Mutations in a minibinder against an L,D-TPase catalytic domain-containing protein

The target is an L,D-TPase catalytic domain-containing protein from Alphaproteobacteria.

Target sequence: MELSGRRVRCALGRSGVKPAKDKREGDLASPAGIWPIRRVFYRPDRGGAPKTALPVVAMSPDDGWCDDPHDAAYNRLVKLPRATSHENLWRDDHVYDLVVILGHNDDPPEPGMGSAIFLHLAREGYTPTEGCVALARPDMEALLAAARPGDALEIRAR

Starting binder sequence: RKMDLLIVDDEEGELSMNDADVVSVEELREFLERARRYAPNPETKRLIRRLEEYLEERERREARQ

Folding the sequences together gives this model.
Amino acid sequence: MELSGRRVRCALGRSGVKPAKDKREGDLASPAGIWPIRRVFYRPDRGGAPKTALPVVAMSPDDGWCDDPHDAAYNRLVKLPRATSHENLWRDDHVYDLVVILGHNDDPPEPGMGSAIFLHLAREGYTPTEGCVALARPDMEALLAAARPGDALEIRAR
Amino acid sequence: RKMDLLIVDDEEGELSMNDADVVSVEELREFLERARRYAPNPETKRLIRRLEEYLEERERREARQ
Repeated sequence: MELSGRRVRCALGRSGVKPAKDKREGDLASPAGIWPIRRVFYRPDRGGAPKTALPVVAMSPDDGWCDDPHDAAYNRLVKLPRATSHENLWRDDHVYDLVVILGHNDDPPEPGMGSAIFLHLAREGYTPTEGCVALARPDMEALLAAARPGDALEIRAR
Repeated sequence: RKMDLLIVDDEEGELSMNDADVVSVEELREFLERARRYAPNPETKRLIRRLEEYLEERERREARQ
């Protein structure tokens, strides 16, 4: 399915958008730039795999994402339990029922310049994120149906 | 092969899902100007080069009409 020209509402970081060179871990800003679209994680206990040409990963309860700037695995998928700081991807809410990994600060990660900038599902009312881009589930599913390896997301500076 | 460009508009809180074949030459040129300023990684530089080549091809085609 092609979604050329479709505009959809999204939520961005609570601190707005800033140039990626100025982004720092924990600053609540979305990084301006062009970010490759990598792969999508889904909750296999909450639905089937999304229809998409992107690589698909079934999320496990022990999947985490390292956000400790001093850890060699900074801004990478890790297995839990882990002693260093991380997110738990297997959340109790629904915002990570679909998570698209973006190529922000990942080749290789520069410590402290930001981590865990994903596309994920929006909360009711599209409340601001900590830097991720959030979409309603129908819009995320449409994006996934259209996306192909090699596609990118631009977060535009103003 | 078509390329989808996804654009986030901070002022409106909207994301546009765009195909490089569908956007105007002007829109593609403006995108490339922004893209060069982002200090792109090697993967994104390759993407930018592909789009630059595509823009030149489109400009040649449209100039002949």

All structures and changes in binding described here are computed predictions, not measurements.

Mutant 1. E12D+F31L+Y38Q+E43M. In the starting binder, Glu12 grazes target Arg7, Phe31 and Tyr38 both contact target Ile34 and Glu154, and Glu43 pairs with target Arg38. The combination is predicted to impair binding, so the starting design remains the current lead. Asp12 pairs with target Arg158 and Gln38 hydrogen-bonds to the target Ile34 backbone, but both aromatic contacts with Glu154 disappear, as do the salt bridges of binder residues 9 and 43. These losses may outweigh the gains.

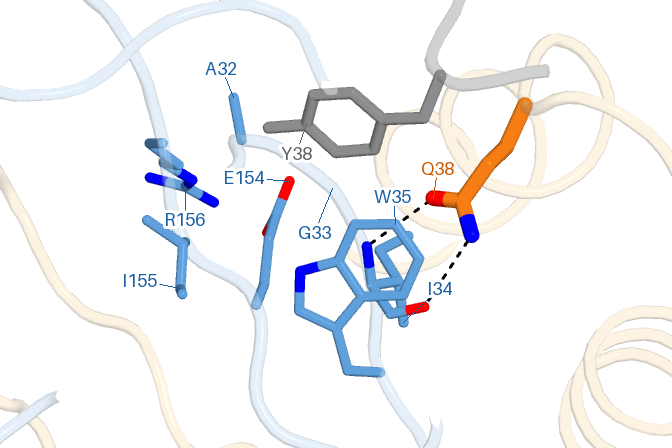
Y38Q near target Ile34 and Glu154, with the old side chain gray, the new one orange and target residues blue. Throughout, dashed lines are the polar contacts of just the one model drawn; the text counts only contacts that most of the models share.

Mutant 2. I7L+L15Q+V22A+R34V. Binder Ile7 and Val22 make only glancing contacts, Leu15 in the second strand rests against target Val8 and Leu135, and Arg34 in the first helix pairs with target Glu154. Binding is predicted to be greatly impaired. No reliable complex emerges. Placing polar glutamine on a hydrophobic patch is a plausible cause, although the mutations cannot be separated.

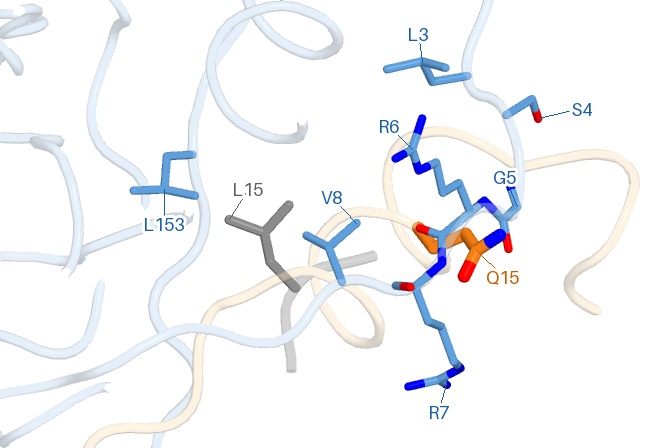
L15Q superposed on the lead's pose, near target Arg7, Val8 and Leu153.

Mutant 3. V8Y+R34E. Binder Val8, in the first strand, sits among target Leu12, Val133, Leu153 and Ile155, while Arg34 bridges to target Glu154. This pair is predicted to impair binding severely. The binder finds no convincing placement. Tyrosine may be too large for the pocket, and the new glutamate could repel Glu154.

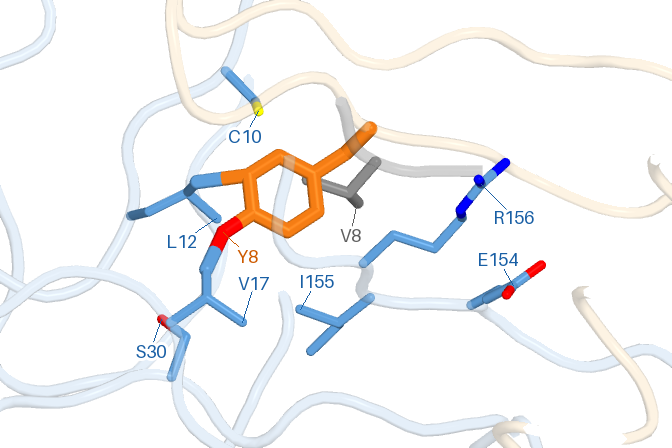
V8Y with target Cys10, Leu12 and Ile155.

Mutant 4. L6G+D9Y. In the binder's first strand, Leu6 covers target Ile37, Leu143 and Leu153, and Asp9 forms salt bridges with target Arg156 and Arg158. The mutations are predicted to impair binding greatly. The complex cannot be modelled with confidence. Glycine removes a hydrophobic anchor and loosens the strand, while tyrosine removes a complementary charge; either could be responsible.

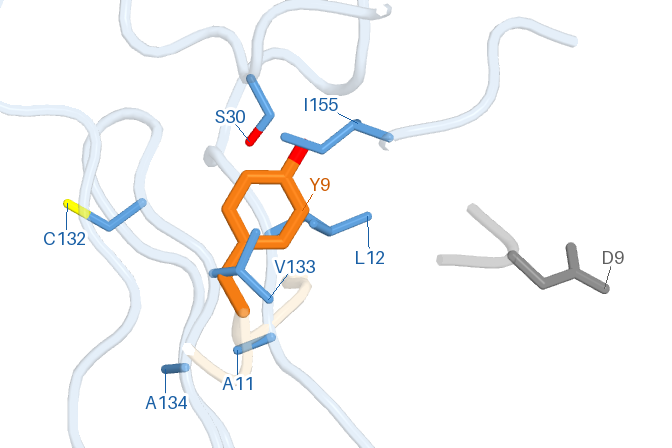
D9Y superposed on the lead's pose, near target Leu12, Val133 and Ile155.

Mutant 5. V8R+Y38F. Binder Val8 occupies the pocket by target Val133, and Tyr38 hydrogen-bonds to target Glu154. A large impairment of binding is predicted. No dependable pose is found. Burying a long, charged arginine among nonpolar residues seems costlier than losing the tyrosine hydroxyl, though neither is tested alone.

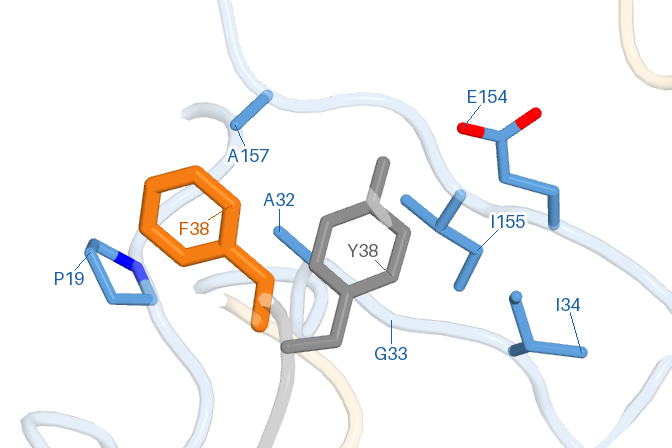
Y38F superposed on the lead's pose, near target Gly33, Ile34 and Glu154.

Mutant 6. M3I+D10E+V23M+Y38Q. Binder Met3 brushes target Asp151, Asp10 in the loop between the strands touches target Val17, Val23 has no consistent partner, and Tyr38 lies over target Ile34 and Glu154. The set is predicted to improve binding, and all four mutations enter the current lead. Glu10 reaches target Leu12, Gly16 and Ala157 and hydrogen-bonds to the backbone of Val17, Arg156 and Arg158. Gln38 bonds to the target Ile34 backbone, while Ile3 and Met23 make no lasting contact. The longer reach of Glu10 is a likely contributor, but it is not isolated.

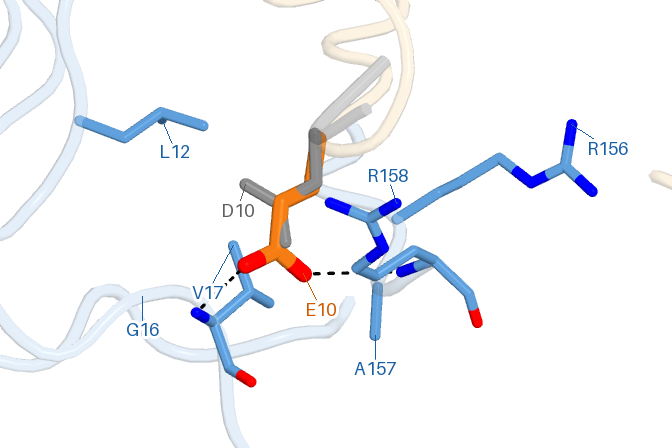
D10E with target Leu12, Val17 and Arg158.

Mutant 7. D21E. Binder Asp21 lies in a loop with no regular target contact. Predicted binding is essentially unchanged, and the current lead stands. Glu21 also stays clear of the target, so the extra methylene presumably has nothing to act on.

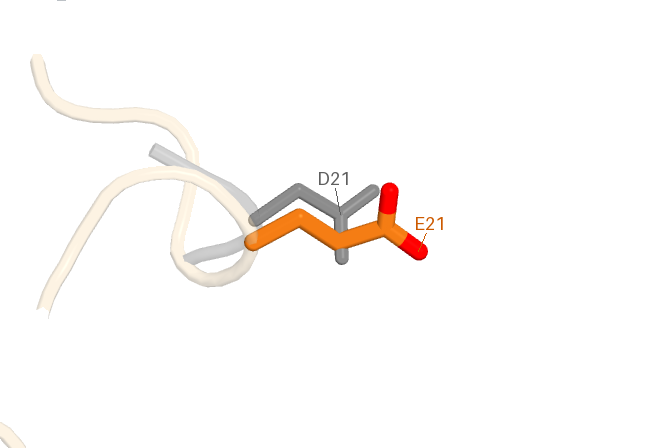
D21E, with no target residue close enough to be drawn.

Mutant 8. V8G+E14D+L15M+A35K. Binder Val8 sits in the target Val133 pocket, Glu14 pairs with target Arg7, Leu15 contacts target Leu135, Leu143 and Leu153, and Ala35 grazes target Ile34. Together these are predicted to impair binding sharply. No credible complex results. Glycine may leave the pocket empty and the strand too flexible, but the other mutations could contribute.

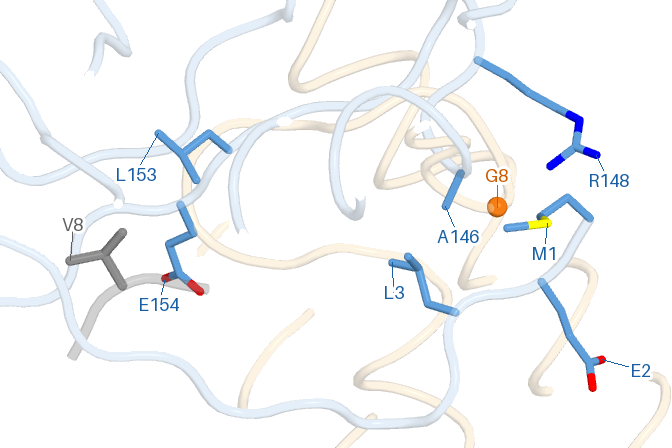
V8G superposed on the lead's pose, near target Leu3, Leu153 and Glu154.

Mutant 9. L6F+E10R+L15M+R34D. Binder Leu6 and Leu15 share target Leu143 and Leu153, Glu10 bonds to the target backbone at Val17 and Arg158, and Arg34 pairs with target Glu154. Little change in binding is predicted, and the mutant is not retained. Phe6 extends to target Leu3, Ile37 and Ala147, and Met15 preserves the leucine's contacts. Arg10 gives up the glutamate's hydrogen bonds for one to target Ala157, while Asp34 sits near the like-charged Glu154 but pairs with target Arg158. Gains and losses may cancel.

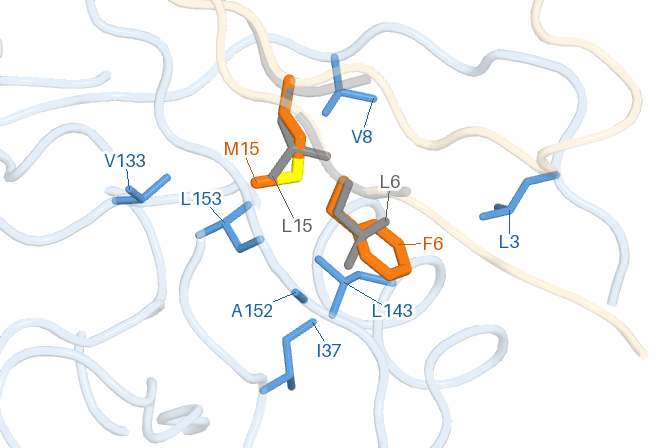
L15M and L6F with target Val8, Ile37, Leu143 and Leu153.

Mutant 10. E10L+A35V. Binder Glu10 ties its loop to target Val17 and Arg158, and Ala35 lightly contacts target Ile34. These mutations are predicted to impair binding markedly. Val35 packs against Ile34, but Leu10 takes over the target Val133 pocket and the backbone bonds previously made by binder Val8. Binder Leu6 leaves target Leu143 and Leu153. The strand appears to slip by two residues, perhaps because the new leucine competes for the pocket.

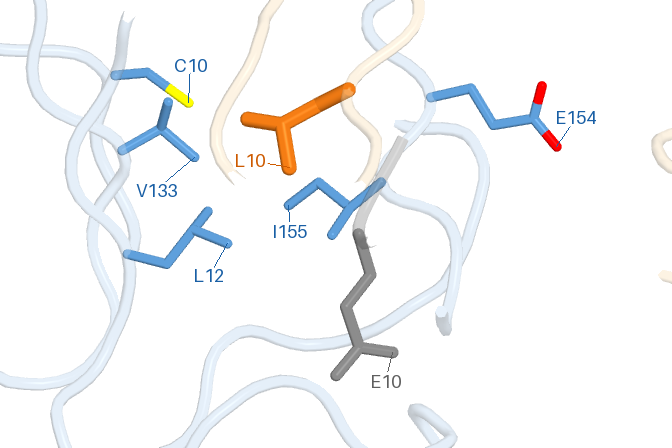
E10L with target Leu12, Val133 and Ile155, the previous binder superposed on the new pose.

Mutant 11. V8A. Binder Val8 contacts target Leu12, Val133, Leu153 and Ile155, and its backbone pairs with target Glu154 and Arg156. This single mutation is predicted to improve binding and joins the current lead. Ala8 keeps the backbone bonds but packs only against Val133. Binder Ile7 now touches Glu154, and Asp9 regains a salt bridge to Arg156 that was lost in mutant 6. A methyl group may let the strand settle better in a tight site without the flexibility of glycine, which fits the results with Tyr, Arg and Gly.

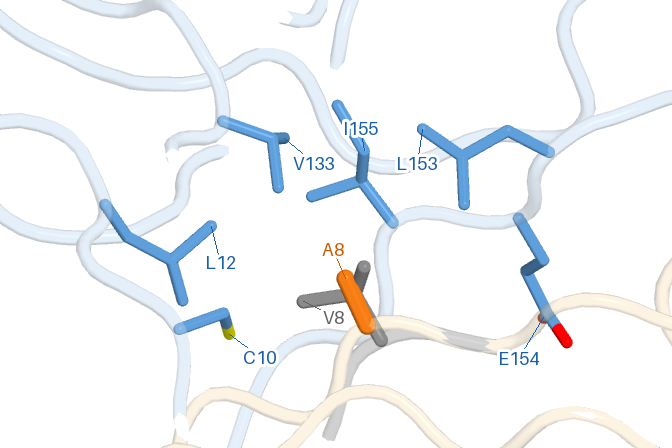
V8A with target Leu12, Val133, Leu153 and Ile155.

Mutant 12. I7P. Binder Ile7, in the first strand, lies against target Glu154 and Arg156. Proline here is predicted to impair binding greatly. The binder no longer adopts a well-defined pose. Proline lacks an amide hydrogen and restricts the backbone, so it probably distorts the strand between binder residues 6 and 8, both of which hydrogen-bond to the target.

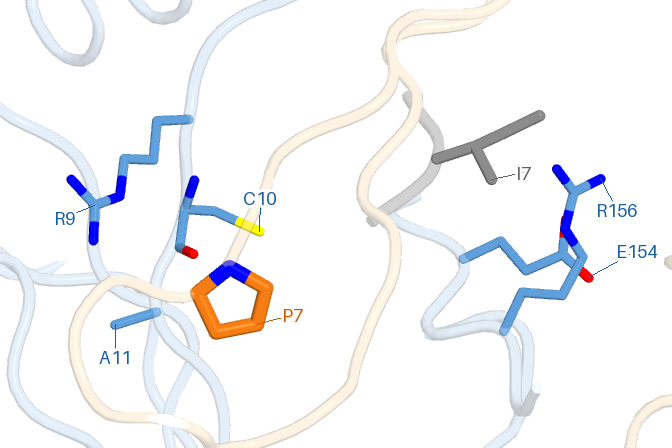
I7P superposed on the lead's pose, near target Arg9, Glu154 and Arg156.

Mutant 13. L6F. Binder Leu6 packs against target Leu143 and Leu153. The mutation leaves predicted binding about the same and is not kept. Phe6 retains these contacts and adds target Ile37, Ala146, Ala147 and Asp151. The site evidently has room for a ring, but leucine may already supply the packing that matters.

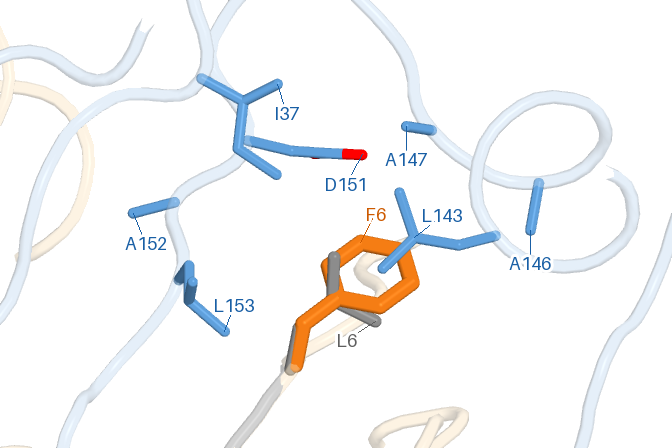
L6F with target Ile37, Leu143, Ala147 and Leu153.

Mutant 14. E11K. Binder Glu11, in the loop between the strands, touches target Arg158. No appreciable effect on binding is predicted, so the current lead is unaltered. Lys11 makes the same contact. The glutamate forms no salt bridge, which may explain why reversing its charge matters so little.

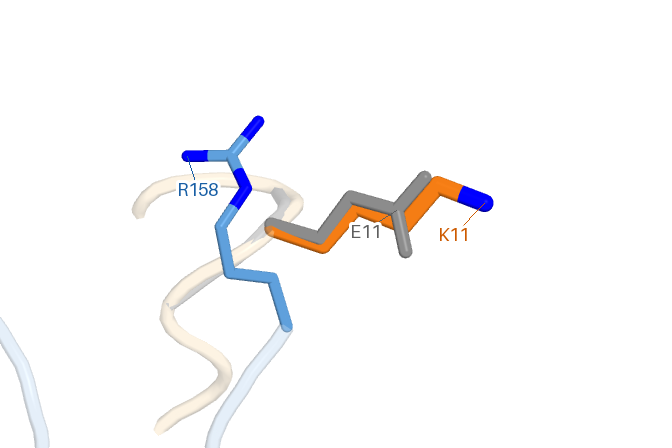
E11K with target Arg158.

Mutant 15. D4L+F31Y. Binder Asp4, at the start of the first strand, contacts target Leu3 and the like-charged Asp151, while Phe31 rests on target Ile34 and Glu154. The pair is predicted to improve binding and is carried into the current lead. Leu4 packs against target Ala146, and Tyr31 keeps the phenylalanine's partners. Exchanging charge repulsion for a nonpolar contact is the more apparent explanation, although a contribution from Tyr31 cannot be excluded.

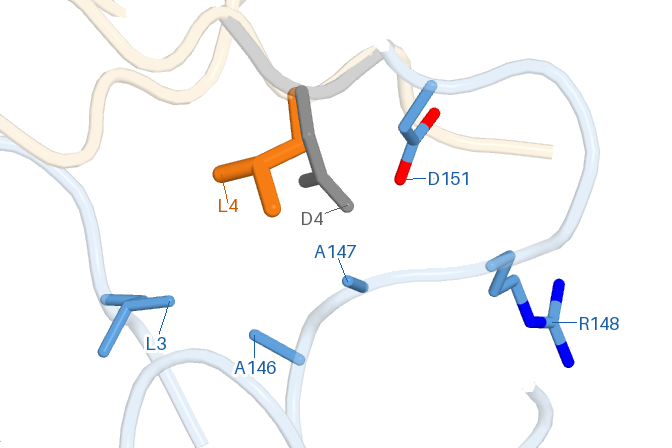
D4L with target Leu3, Ala146 and Asp151.

Mutant 16. L15M+T44L. Binder Leu15 contacts target Cys10, Leu135, Leu143 and Leu153, and Thr44 in the second helix skims target Ile34 and Pro36. Binding is predicted to stay much the same, and neither mutation is adopted. Met15 loses Leu143 but keeps the other partners, and Leu44 packs on Ile34. As in mutant 9, methionine seems an adequate hydrophobic substitute at position 15.

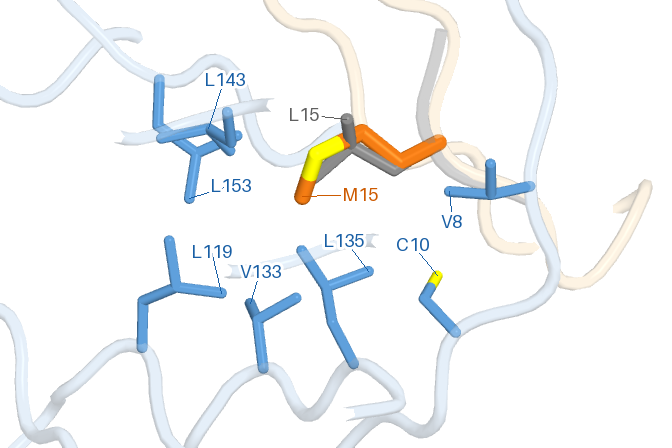
L15M with target Cys10, Leu135, Leu143 and Leu153.

Mutant 17. S16D+R34Y+Q38A+T44M. Binder Ser16 grazes target Arg6 and Arg7, Arg34 pairs with target Glu154, Gln38 bonds to the target Ile34 backbone, and Thr44 lies near that same isoleucine. The combination is predicted to impair binding heavily. Asp16 gains a salt bridge to Arg7, and Tyr34 and Met44 pack on Ile34. However, Ala38 loses touch with the target, and the salt bridges of binder residues 9 and 34 vanish. These losses may matter jointly, but the contacts do not fully explain so large an effect.

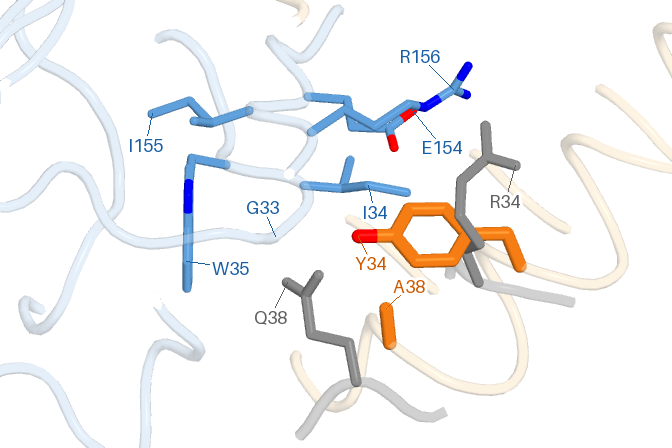
R34Y and Q38A with target Gly33, Ile34, Glu154 and Arg156.

Mutant 18. L6W+E10Y. Binder Leu6 sits on target Leu143 and Leu153, and Glu10 hydrogen-bonds to the target backbone at Val17 and Arg158. The pair is predicted to have no clear effect on binding and is not carried forward. Trp6 spreads to target Ile37, Ala146 and Ala147 and hydrogen-bonds to target Asp151. Tyr10 loses the bonds to Val17 and Arg158 but stays in place, perhaps being too bulky for the pocket that Leu10 enters. The two changes may offset each other, or both may be neutral.

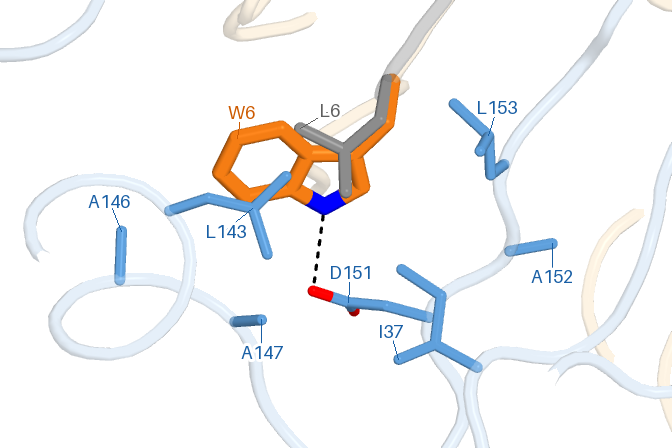
L6W with target Ile37, Leu143, Asp151 and Leu153.

The best design overall is mutant 15, which carries M3I+D4L+V8A+D10E+V23M+F31Y+Y38Q. It has a confidently modelled interface and is predicted to bind far better than the starting design.

Final binder sequence: RKILLLIADEEEGELSMNDADVMSVEELREYLERARRQAPNPETKRLIRRLEEYLEERERREARQ

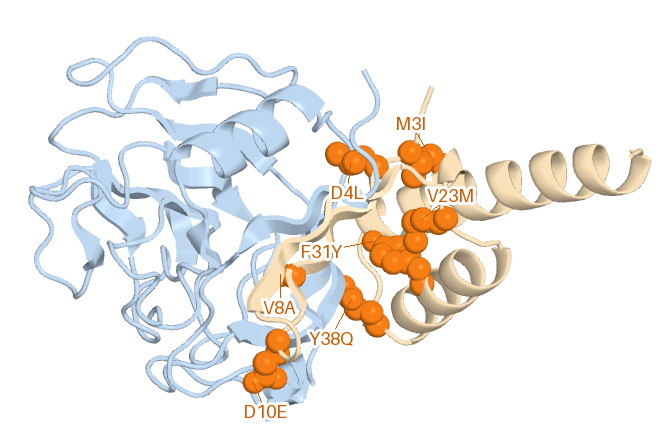
The final complex, with the target pale blue, the binder pale orange and side chains that differ from the start as orange spheres.

The predictions favor a binder whose two strands pair with the target backbone, one along Glu154 to Arg156 and the other along Gly5 to Cys10. Binder positions 6, 15 and 17 supply hydrophobic side chains around target Leu143. Leucine suffices at 6 and 15, with no clear gain from aromatic rings at 6 or methionine at 15, and methionine serves at 17. Position 8, facing target Val133, does best with alanine, the only improvement traced to a single mutation.

Around this core, the favored design has a nonpolar residue at binder position 4 near target Ala146, and glutamate at 10, although Arg and Tyr are tolerated there in combination with other changes. Binder Asp9, Glu14, Arg34 and Glu43 complement target Arg156, Arg7, Glu154 and Arg38, respectively. An aromatic residue at 31 and glutamine at 38 cover target Ile34, while positions 11 and 21 appear permissive.

The predictions argue against proline at binder position 7. Less certainly, since these changes come in combinations, they also disfavor glycine at 6 or 8, bulky or charged residues at 8, leucine at 10, glutamine at 15, and an acidic side chain beside target Asp151.